# Fitting a minibinder to L-rhamnose 1-epimerase

A methionine on a loop of bacterial L-rhamnose 1-epimerase sat in the middle of this binding site, flanked by helices rich in charged side chains and a stretch of small loop residues. Facing it was a helical minibinder of 84 residues. All structures and outcomes here were computed, and none was tested at the bench.

Target sequence: MERFAWKATVKEGKLEEYKYRHANIWPEMKQVLKEAGISNYTIWNVGNELFGYFECEKGVAYAEKYQAESPVVDKWNEYMKDVMVMEMDPKTGAQPKMQQVFFLP

Starting binder: NAKRKARRLLRELRRLVKRVGKDAKDDEEYHEAKRIFKDAVIYFSSIADDPKVLKIIEAAYKNVKRRLMKLKKKMKKKKGKKNQ

The two are predicted to dock like this:
Amino acid sequence: MERFAWKATVKEGKLEEYKYRHANIWPEMKQVLKEAGISNYTIWNVGNELFGYFECEKGVAYAEKYQAESPVVDKWNEYMKDVMVMEMDPKTGAQPKMQQVFFLP
Amino acid sequence: NAKRKARRLLRELRRLVKRVGKDAKDDEEYHEAKRIFKDAVIYFSSIADDPKVLKIIEAAYKNVKRRLMKLKKKMKKKKGKKNQ
């Protein structure tokens, strides 16, 4: 069981729409997350800052690859682009890699 | 015109990702480079008029291109040795 965390930003004035879309998440998107081995998925906010956390029973690398190859995830990302923005490192042009600094079983 | 330049850079990357993927689709470094590219496309699509967009896309372009060119060399060495 591996663990993954991410950061993003909800666009100004779009937090309620962000919540609504997740409350009405597509059945096919839920299925993709299940097949990716993802569980205990939570998303938290403070203001417009978003923090996601999930667990990967098949490992993070498997979950990343499965999602990256999914046309359903591509459609979901296109759907979500008007309410949120990914966190990007201006030096690398990639998402910052979040490090786990504590774990208590 | 920053938006037009960013779109051009992403279009060039898309072509390179496709070309390198023909020989490297099972390579771990290829998948990392492809993921960075796909995230940059999503980022570009989600930001309409942010002056920082070009900086981020230029950084992604350099990062992904460097990784893919390194892979292209690695794959040519493998093919050359195997087919010689």

The binder's second helix lay across that methionine, target M86, while its third helix followed the target loop from M88 to G93. Each candidate was made from the baseline, the best design up to that point. Replaced residues always belong to the binder, and the partners they touch to the target.

## 1. I36->T/I47->L/N63->D

Binder I36 rested on target A94, I47 touched V85, and N63 hydrogen-bonded to the backbone of T92. The predicted effect of replacing them was strongly unfavorable.

The candidate had no reliable placement on the target. Threonine offers less nonpolar surface than isoleucine, and aspartate lacks asparagine's hydrogen-bond donor, so either might have loosened the hold on the loop.

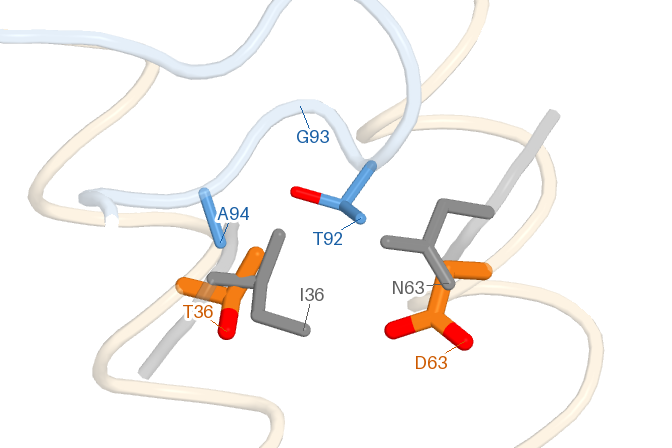
I36->T and N63->D near target T92, G93 and A94, with old side chains gray, new ones orange and target residues blue. Here and below, any dashes link polar atoms that lie close in one sampled model; the discussion ignores those that don't recur across predictions.

## 2. H31->Q/Y43->D/S46->P

Binder H31 grazed target K65 and E69, Y43 lay against V85 and M88, and S46 touched K81 and made a backbone hydrogen bond to K11. In this variant, predicted recognition of the target was much poorer.

No dependable complex emerged. Aspartate probably suited the greasy patch badly, and proline may have distorted the end of the second helix.

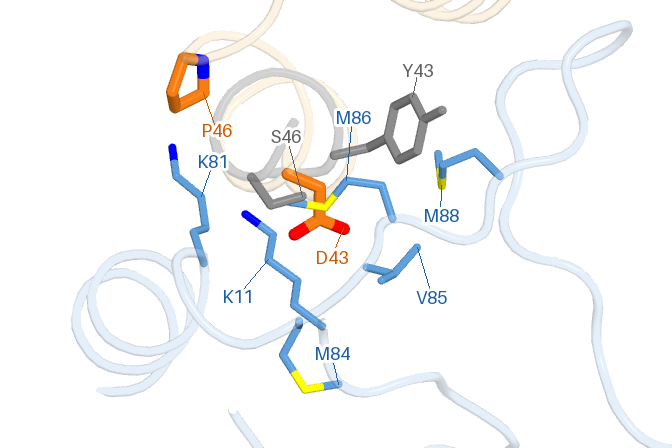
Y43->D and S46->P with target K11, K81, M84, V85, M86 and M88.

## 3. K25->E/E28->Y/K34->L

Binder K25, E28 and K34 had no lasting contact with the target. The prediction for their replacement: a better binder, which became the baseline.

Y28 settled against target A61 and hydrogen-bonded to E64, L34 covered A68, and E25 brushed K65 and E69. Elsewhere, binder D39 gained a hydrogen bond to Q95, Y43 traded V85 for M86, S46 lost its bond to K11, and R35 came near the like-charged K97. Covering exposed alanines with hydrophobic side chains plausibly helped, although no single replacement could be credited.

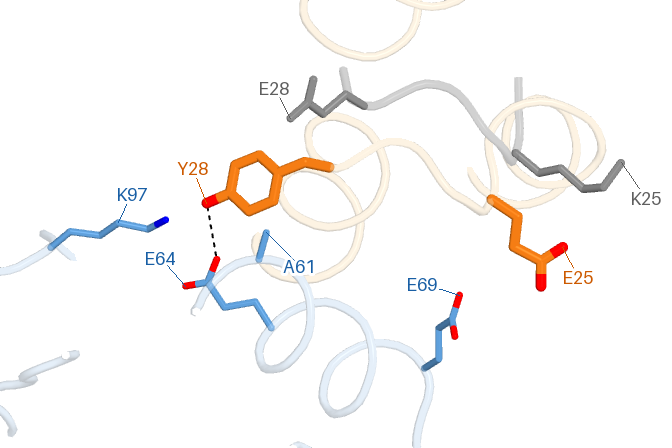
E28->Y and K25->E with target A61, E64, E69 and K97.

## 4. E25->T/I36->R/K55->A/A60->K

Binder E25 was at the fringe, while I36, K55 and A60 met target A94, P90 and G93, respectively. Relative to the baseline, these replacements greatly weakened the modelled association.

The binder's position became uncertain. Long, charged side chains at 36 and 60 may have crowded a loop that lay close against the binder.

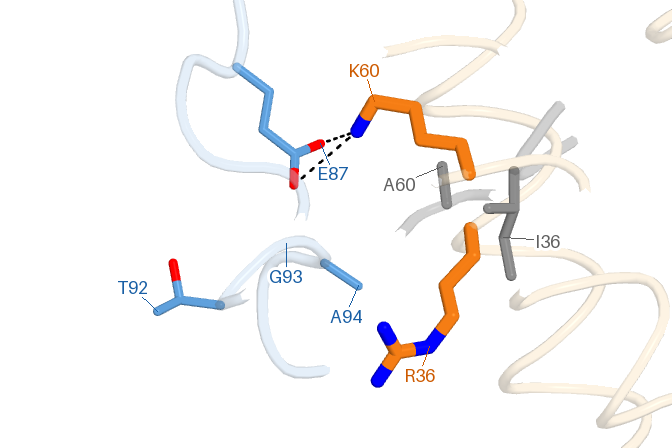
I36->R and A60->K beside target E87, T92, G93 and A94.

## 5. I36->E/I42->M/Y43->R

Binder I36 touched target A94, I42 sat on N77 and M86, and Y43 covered M86 and M88. The computed verdict on this set: a severe impairment.

No trustworthy arrangement was found. Two hydrophobic contacts had been handed to charged residues, which are costly to bury, and that may have outweighed anything methionine did at 42.

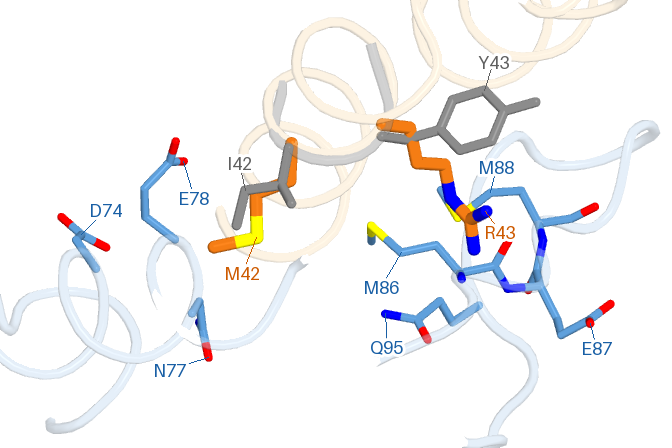
Y43->R and I42->M, overlaid on the earlier design's pose, with target D74, N77, E78, M86, E87, M88 and Q95.

## 6. E25->D/H31->Q/K38->R

Binder E25 skimmed target K65 and E69, while H31 leaned on both and hydrogen-bonded to E69. K38 paired with D74 and bonded to the backbone of A68. The replacements were predicted to render the binder far less potent.

The model could not place it with confidence, and the old contacts did not clearly explain why such mild substitutions cost so much. Arginine keeps lysine's charge, but its broad tip may have fitted less well between the two partners.

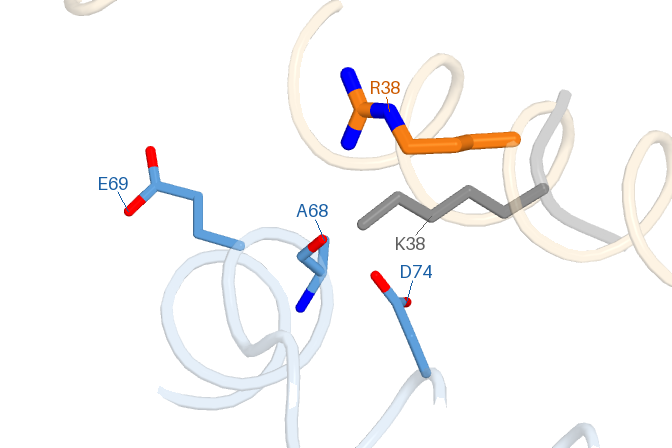
K38->R, superimposed on the earlier design's pose, near target A68, E69 and D74.

## 7. E25->K/Y28->E/I56->Q/A60->V

Binder E25 was peripheral, Y28 engaged target A61 and E64, I56 lay on M88 and P90, and A60 met G93. The predicted effect on binding was heavily unfavorable.

No clear docking survived. Positions 25 and 28 had reverted to their starting residues, giving up the tyrosine. A polar glutamine against methionine and proline, or a bulkier valine against glycine, may have compounded the loss.

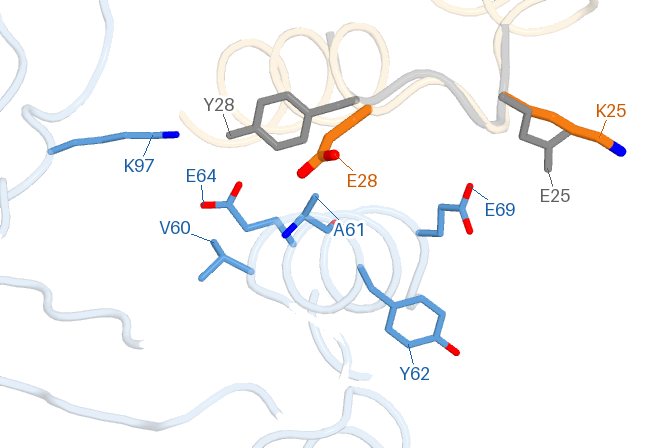
Y28->E and E25->K, set on the earlier design's pose, with target V60, A61, Y62, E64, E69 and K97.

## 8. E25->A/D26->H/D39->L

Beside the lightly engaged E25, binder D26 formed a salt bridge with target K65. D39 touched M86 and hydrogen-bonded to Q95. With all three replaced, modelled recognition fell sharply.

The complex was unresolved. Leucine might seem a natural neighbor for methionine, but its side chain cannot bond to Q95, and histidine was probably a poor substitute in the salt bridge.

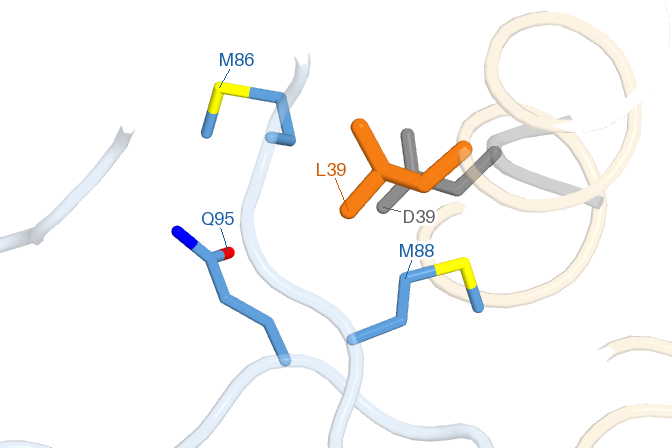
D39->L beside target M86, M88 and Q95.

## 9. I36->G/K38->M/D39->R/A59->V

Binder I36 and A59 touched target A94 and T92, K38 held A68 and D74, and D39 met M86 and Q95. The forecast: a much worse binder.

It found no convincing position. Methionine could make neither of lysine's polar links, arginine reversed the charge at 39, and glycine removed a side chain while likely destabilizing the helix. Any of these could have contributed.

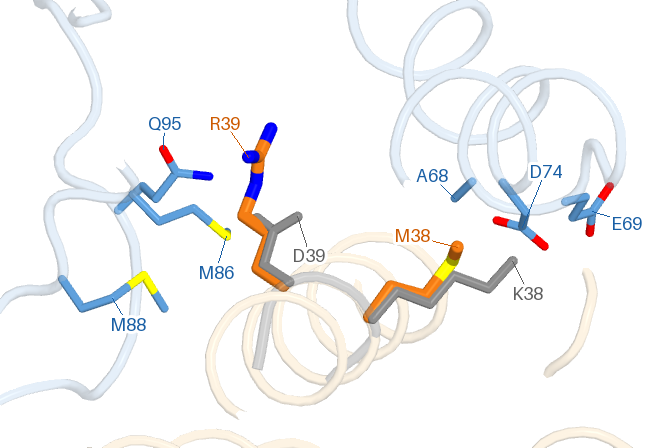
D39->R and K38->M, mapped onto the earlier design's pose, with target A68, E69, D74, M86, M88 and Q95.

## 10. Y28->P/V41->G/I42->R/A59->K

Binder Y28 contacted target A61 and E64, I42 covered N77 and M86, and A59 met T92, while V41 had no regular partner. Compared with the baseline, the predicted association was far weaker.

The binding mode was left undefined. Proline and glycine may have undermined the second helix, and arginine brought a charge to the surface facing M86.

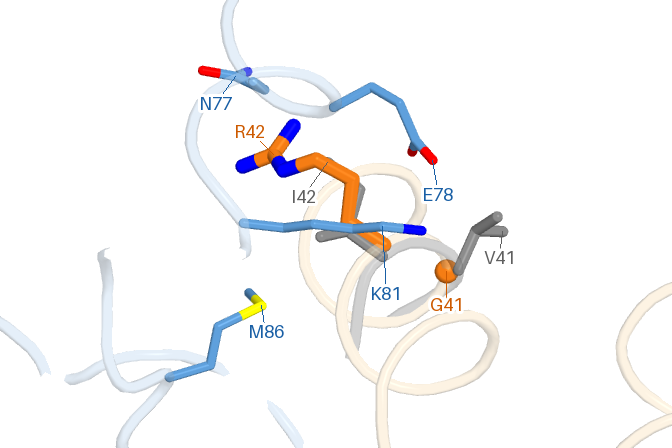
I42->R and V41->G, overlaid on the earlier design's pose, with target N77, E78, K81 and M86.

## 11. H31->A/R35->H/I42->L/I47->K

Binder H31 touched target K65 and bonded to E69, R35 sat near the positive K97, I42 lay on N77 and M86, and I47 had no persistent partner. The computed verdict: an improvement, and all four replacements were carried forward.

A31 nestled against target E64 and K65, while H35 touched E64 and A68 and bonded to the E64 backbone. L42 reached K81 as well as N77 and M86, and the unchanged L34 picked up E69. K47 stayed unengaged. Relief of charge repulsion and broader packing at 42 were both plausible contributors.

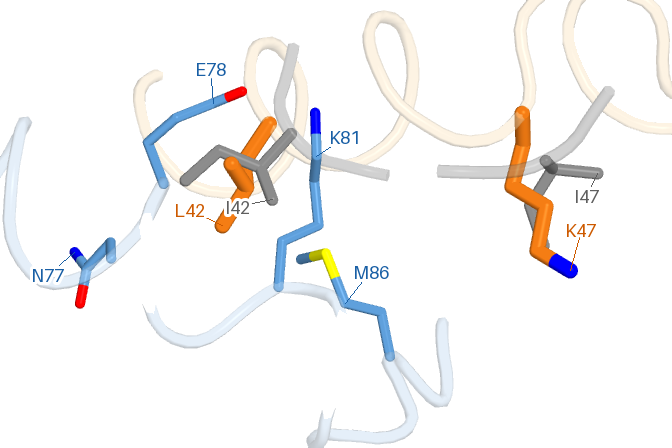
I42->L and I47->K with target N77, E78, K81 and M86.

## 12. D39->L/S46->K/N63->K

Binder D39 met target M86 and Q95, S46 just reached K81 and M86, and N63 bonded to the T92 backbone. These changes left the binder far less potent in the prediction.

Its placement was unreliable, as in the earlier candidate carrying D39->L. That cast suspicion on losing the aspartate, though lysine at 46 could also have been repelled by target K11 and K81.

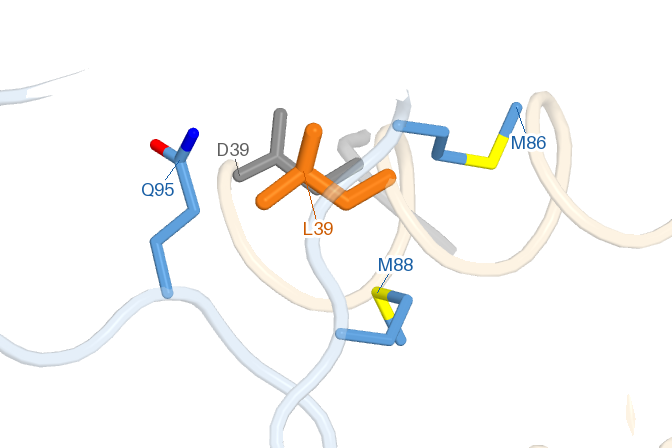
D39->L among target M86, M88 and Q95.

## 13. A24->V/Y30->F/L42->F

Binder A24 made no sustained contact, Y30 touched target K65, and L42 lay on N77, K81 and M86. The predicted effect was favorable, and this candidate became the baseline.

F42 kept leucine's partners and extended to target M80 and M84, while V24 and F30 had no steady partners. Binder Y28 added Y62 and K65, and S46 regained its bond to K11. H35 lost A68 and its backbone bond to E64, and Y43 let go of M86. A phenyl ring among methionines was the likeliest source of the gain, though it was not tested alone.

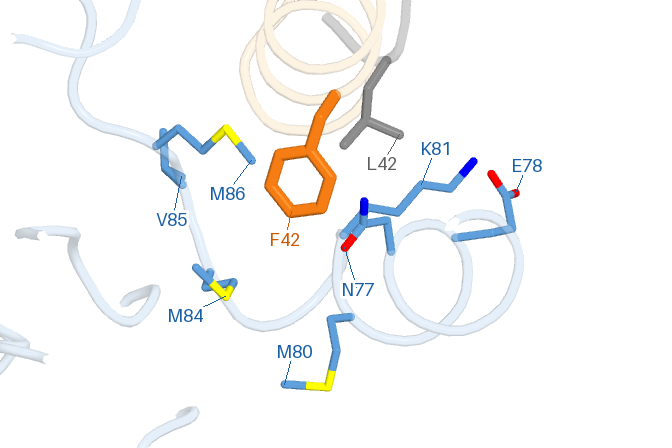
L42->F with target N77, E78, M80, K81, M84, V85 and M86.

## 14. S46->T/K55->A/N63->K

Binder S46 bonded to target K11 and touched K81, K55 rested on P90, and N63 bonded to the T92 backbone. In this variant, computed recognition was far poorer.

K63 preserved the bond to T92, but T46 lost K11 and A55 hardly reached P90. Binder I36, D39 and F42 also lost their links to A94, Q95 and M80, respectively. New contacts from F42 to V85 and S45 to K81 apparently did not compensate. Threonine's extra methyl or the shortened side chain at 55 may have shifted the fit.

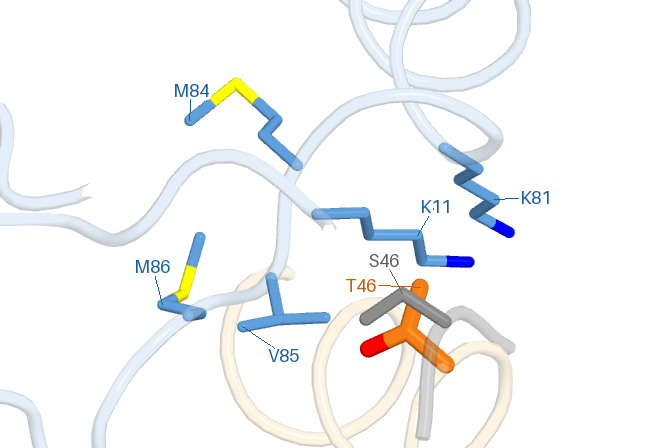
S46->T with target K11, K81, M84, V85 and M86.

## 15. D27->E/K38->R/F42->Y/A59->V

Binder D27 grazed target K65, K38 held A68 and D74, F42 sat among the methionines, and A59 touched T92. The prediction: a much worse binder.

R38 still touched A68 but lost both the backbone bond and the D74 salt bridge. Y42 bonded to the M84 backbone while giving up M80 and K81. E27 disengaged, and V59 added G93. Binder Y28 also lost Y62 and K65, and D39 lost Q95. The geometry at 38 and 42 seemed too exacting for even close chemical relatives.

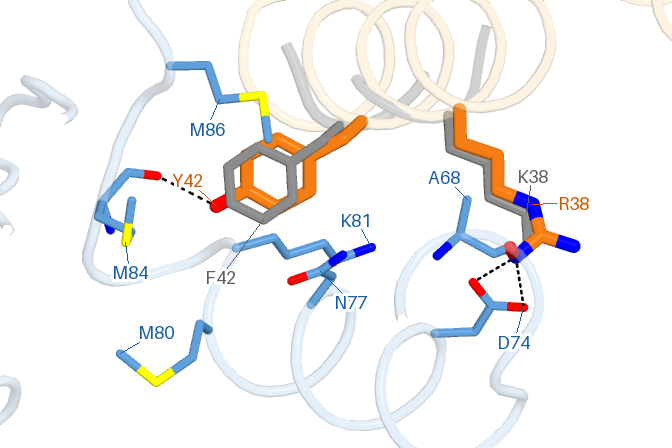
F42->Y and K38->R with target A68, D74, N77, M80, K81, M84 and M86.

## 16. D26->R/F42->M/S46->M/K47->R

Binder D26 paired with target K65, F42 occupied the methionine patch, S46 met K11 and K81, and K47 touched V85. Against the baseline, the modelled association weakened drastically.

No credible complex formed in the model. Arginine at 26 probably turned attraction to K65 into repulsion, while the methionines removed the ring at 42 and added bulk at 46.

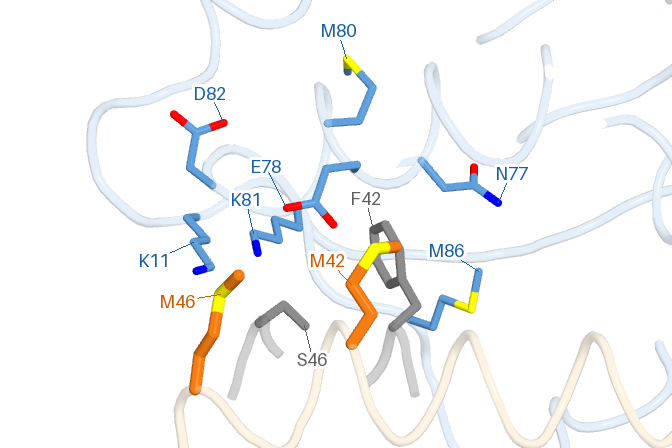
F42->M and S46->M, superimposed on the earlier design's pose, with target K11, N77, E78, M80, K81, D82 and M86.

## The resulting design

Candidate 13 was the best overall, with a confidently modelled interface and far better predicted binding than the start. It carried A24->V/K25->E/E28->Y/Y30->F/H31->A/K34->L/R35->H/I42->F/I47->K.

Final binder: NAKRKARRLLRELRRLVKRVGKDVEDDYEFAEALHIFKDAVFYFSSKADDPKVLKIIEAAYKNVKRRLMKLKKKMKKKKGKKNQ

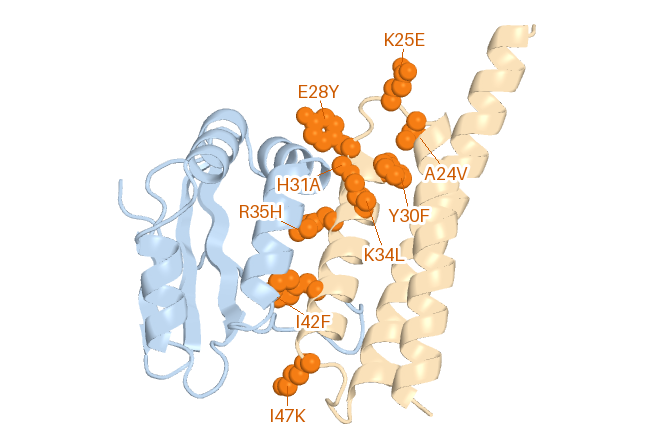
The final complex, with the target pale blue, the binder pale orange and side chains that differ from the start as orange spheres.

## What this target wants

Because replacements always came in groups, preferences at single positions remain inferences. The predictions favored a hydrophobic center, with phenylalanine at binder position 42 against target M80, M84 and M86, and Y43 and I56 on M88. Along the target helix, they favored binder Y28 over A61 and Y62, a small A31 against K65, L34 over A68, and H35 bonding to E64. Binder I36, K55, A59 and A60 lined the loop from P90 to A94.

The favored polar links ran from binder D26 to target K65, K38 to D74 and the A68 backbone, D39 to Q95, S46 to K11, and N63 to the T92 backbone. The predictions argued against charged residues at 36, 42 and 43, anything larger than serine at 46 or alanine at 60, and proline or glycine in the second helix. They also favored leaving D26, K38 and D39 alone, since even arginine failed to reproduce the lysine's bonds.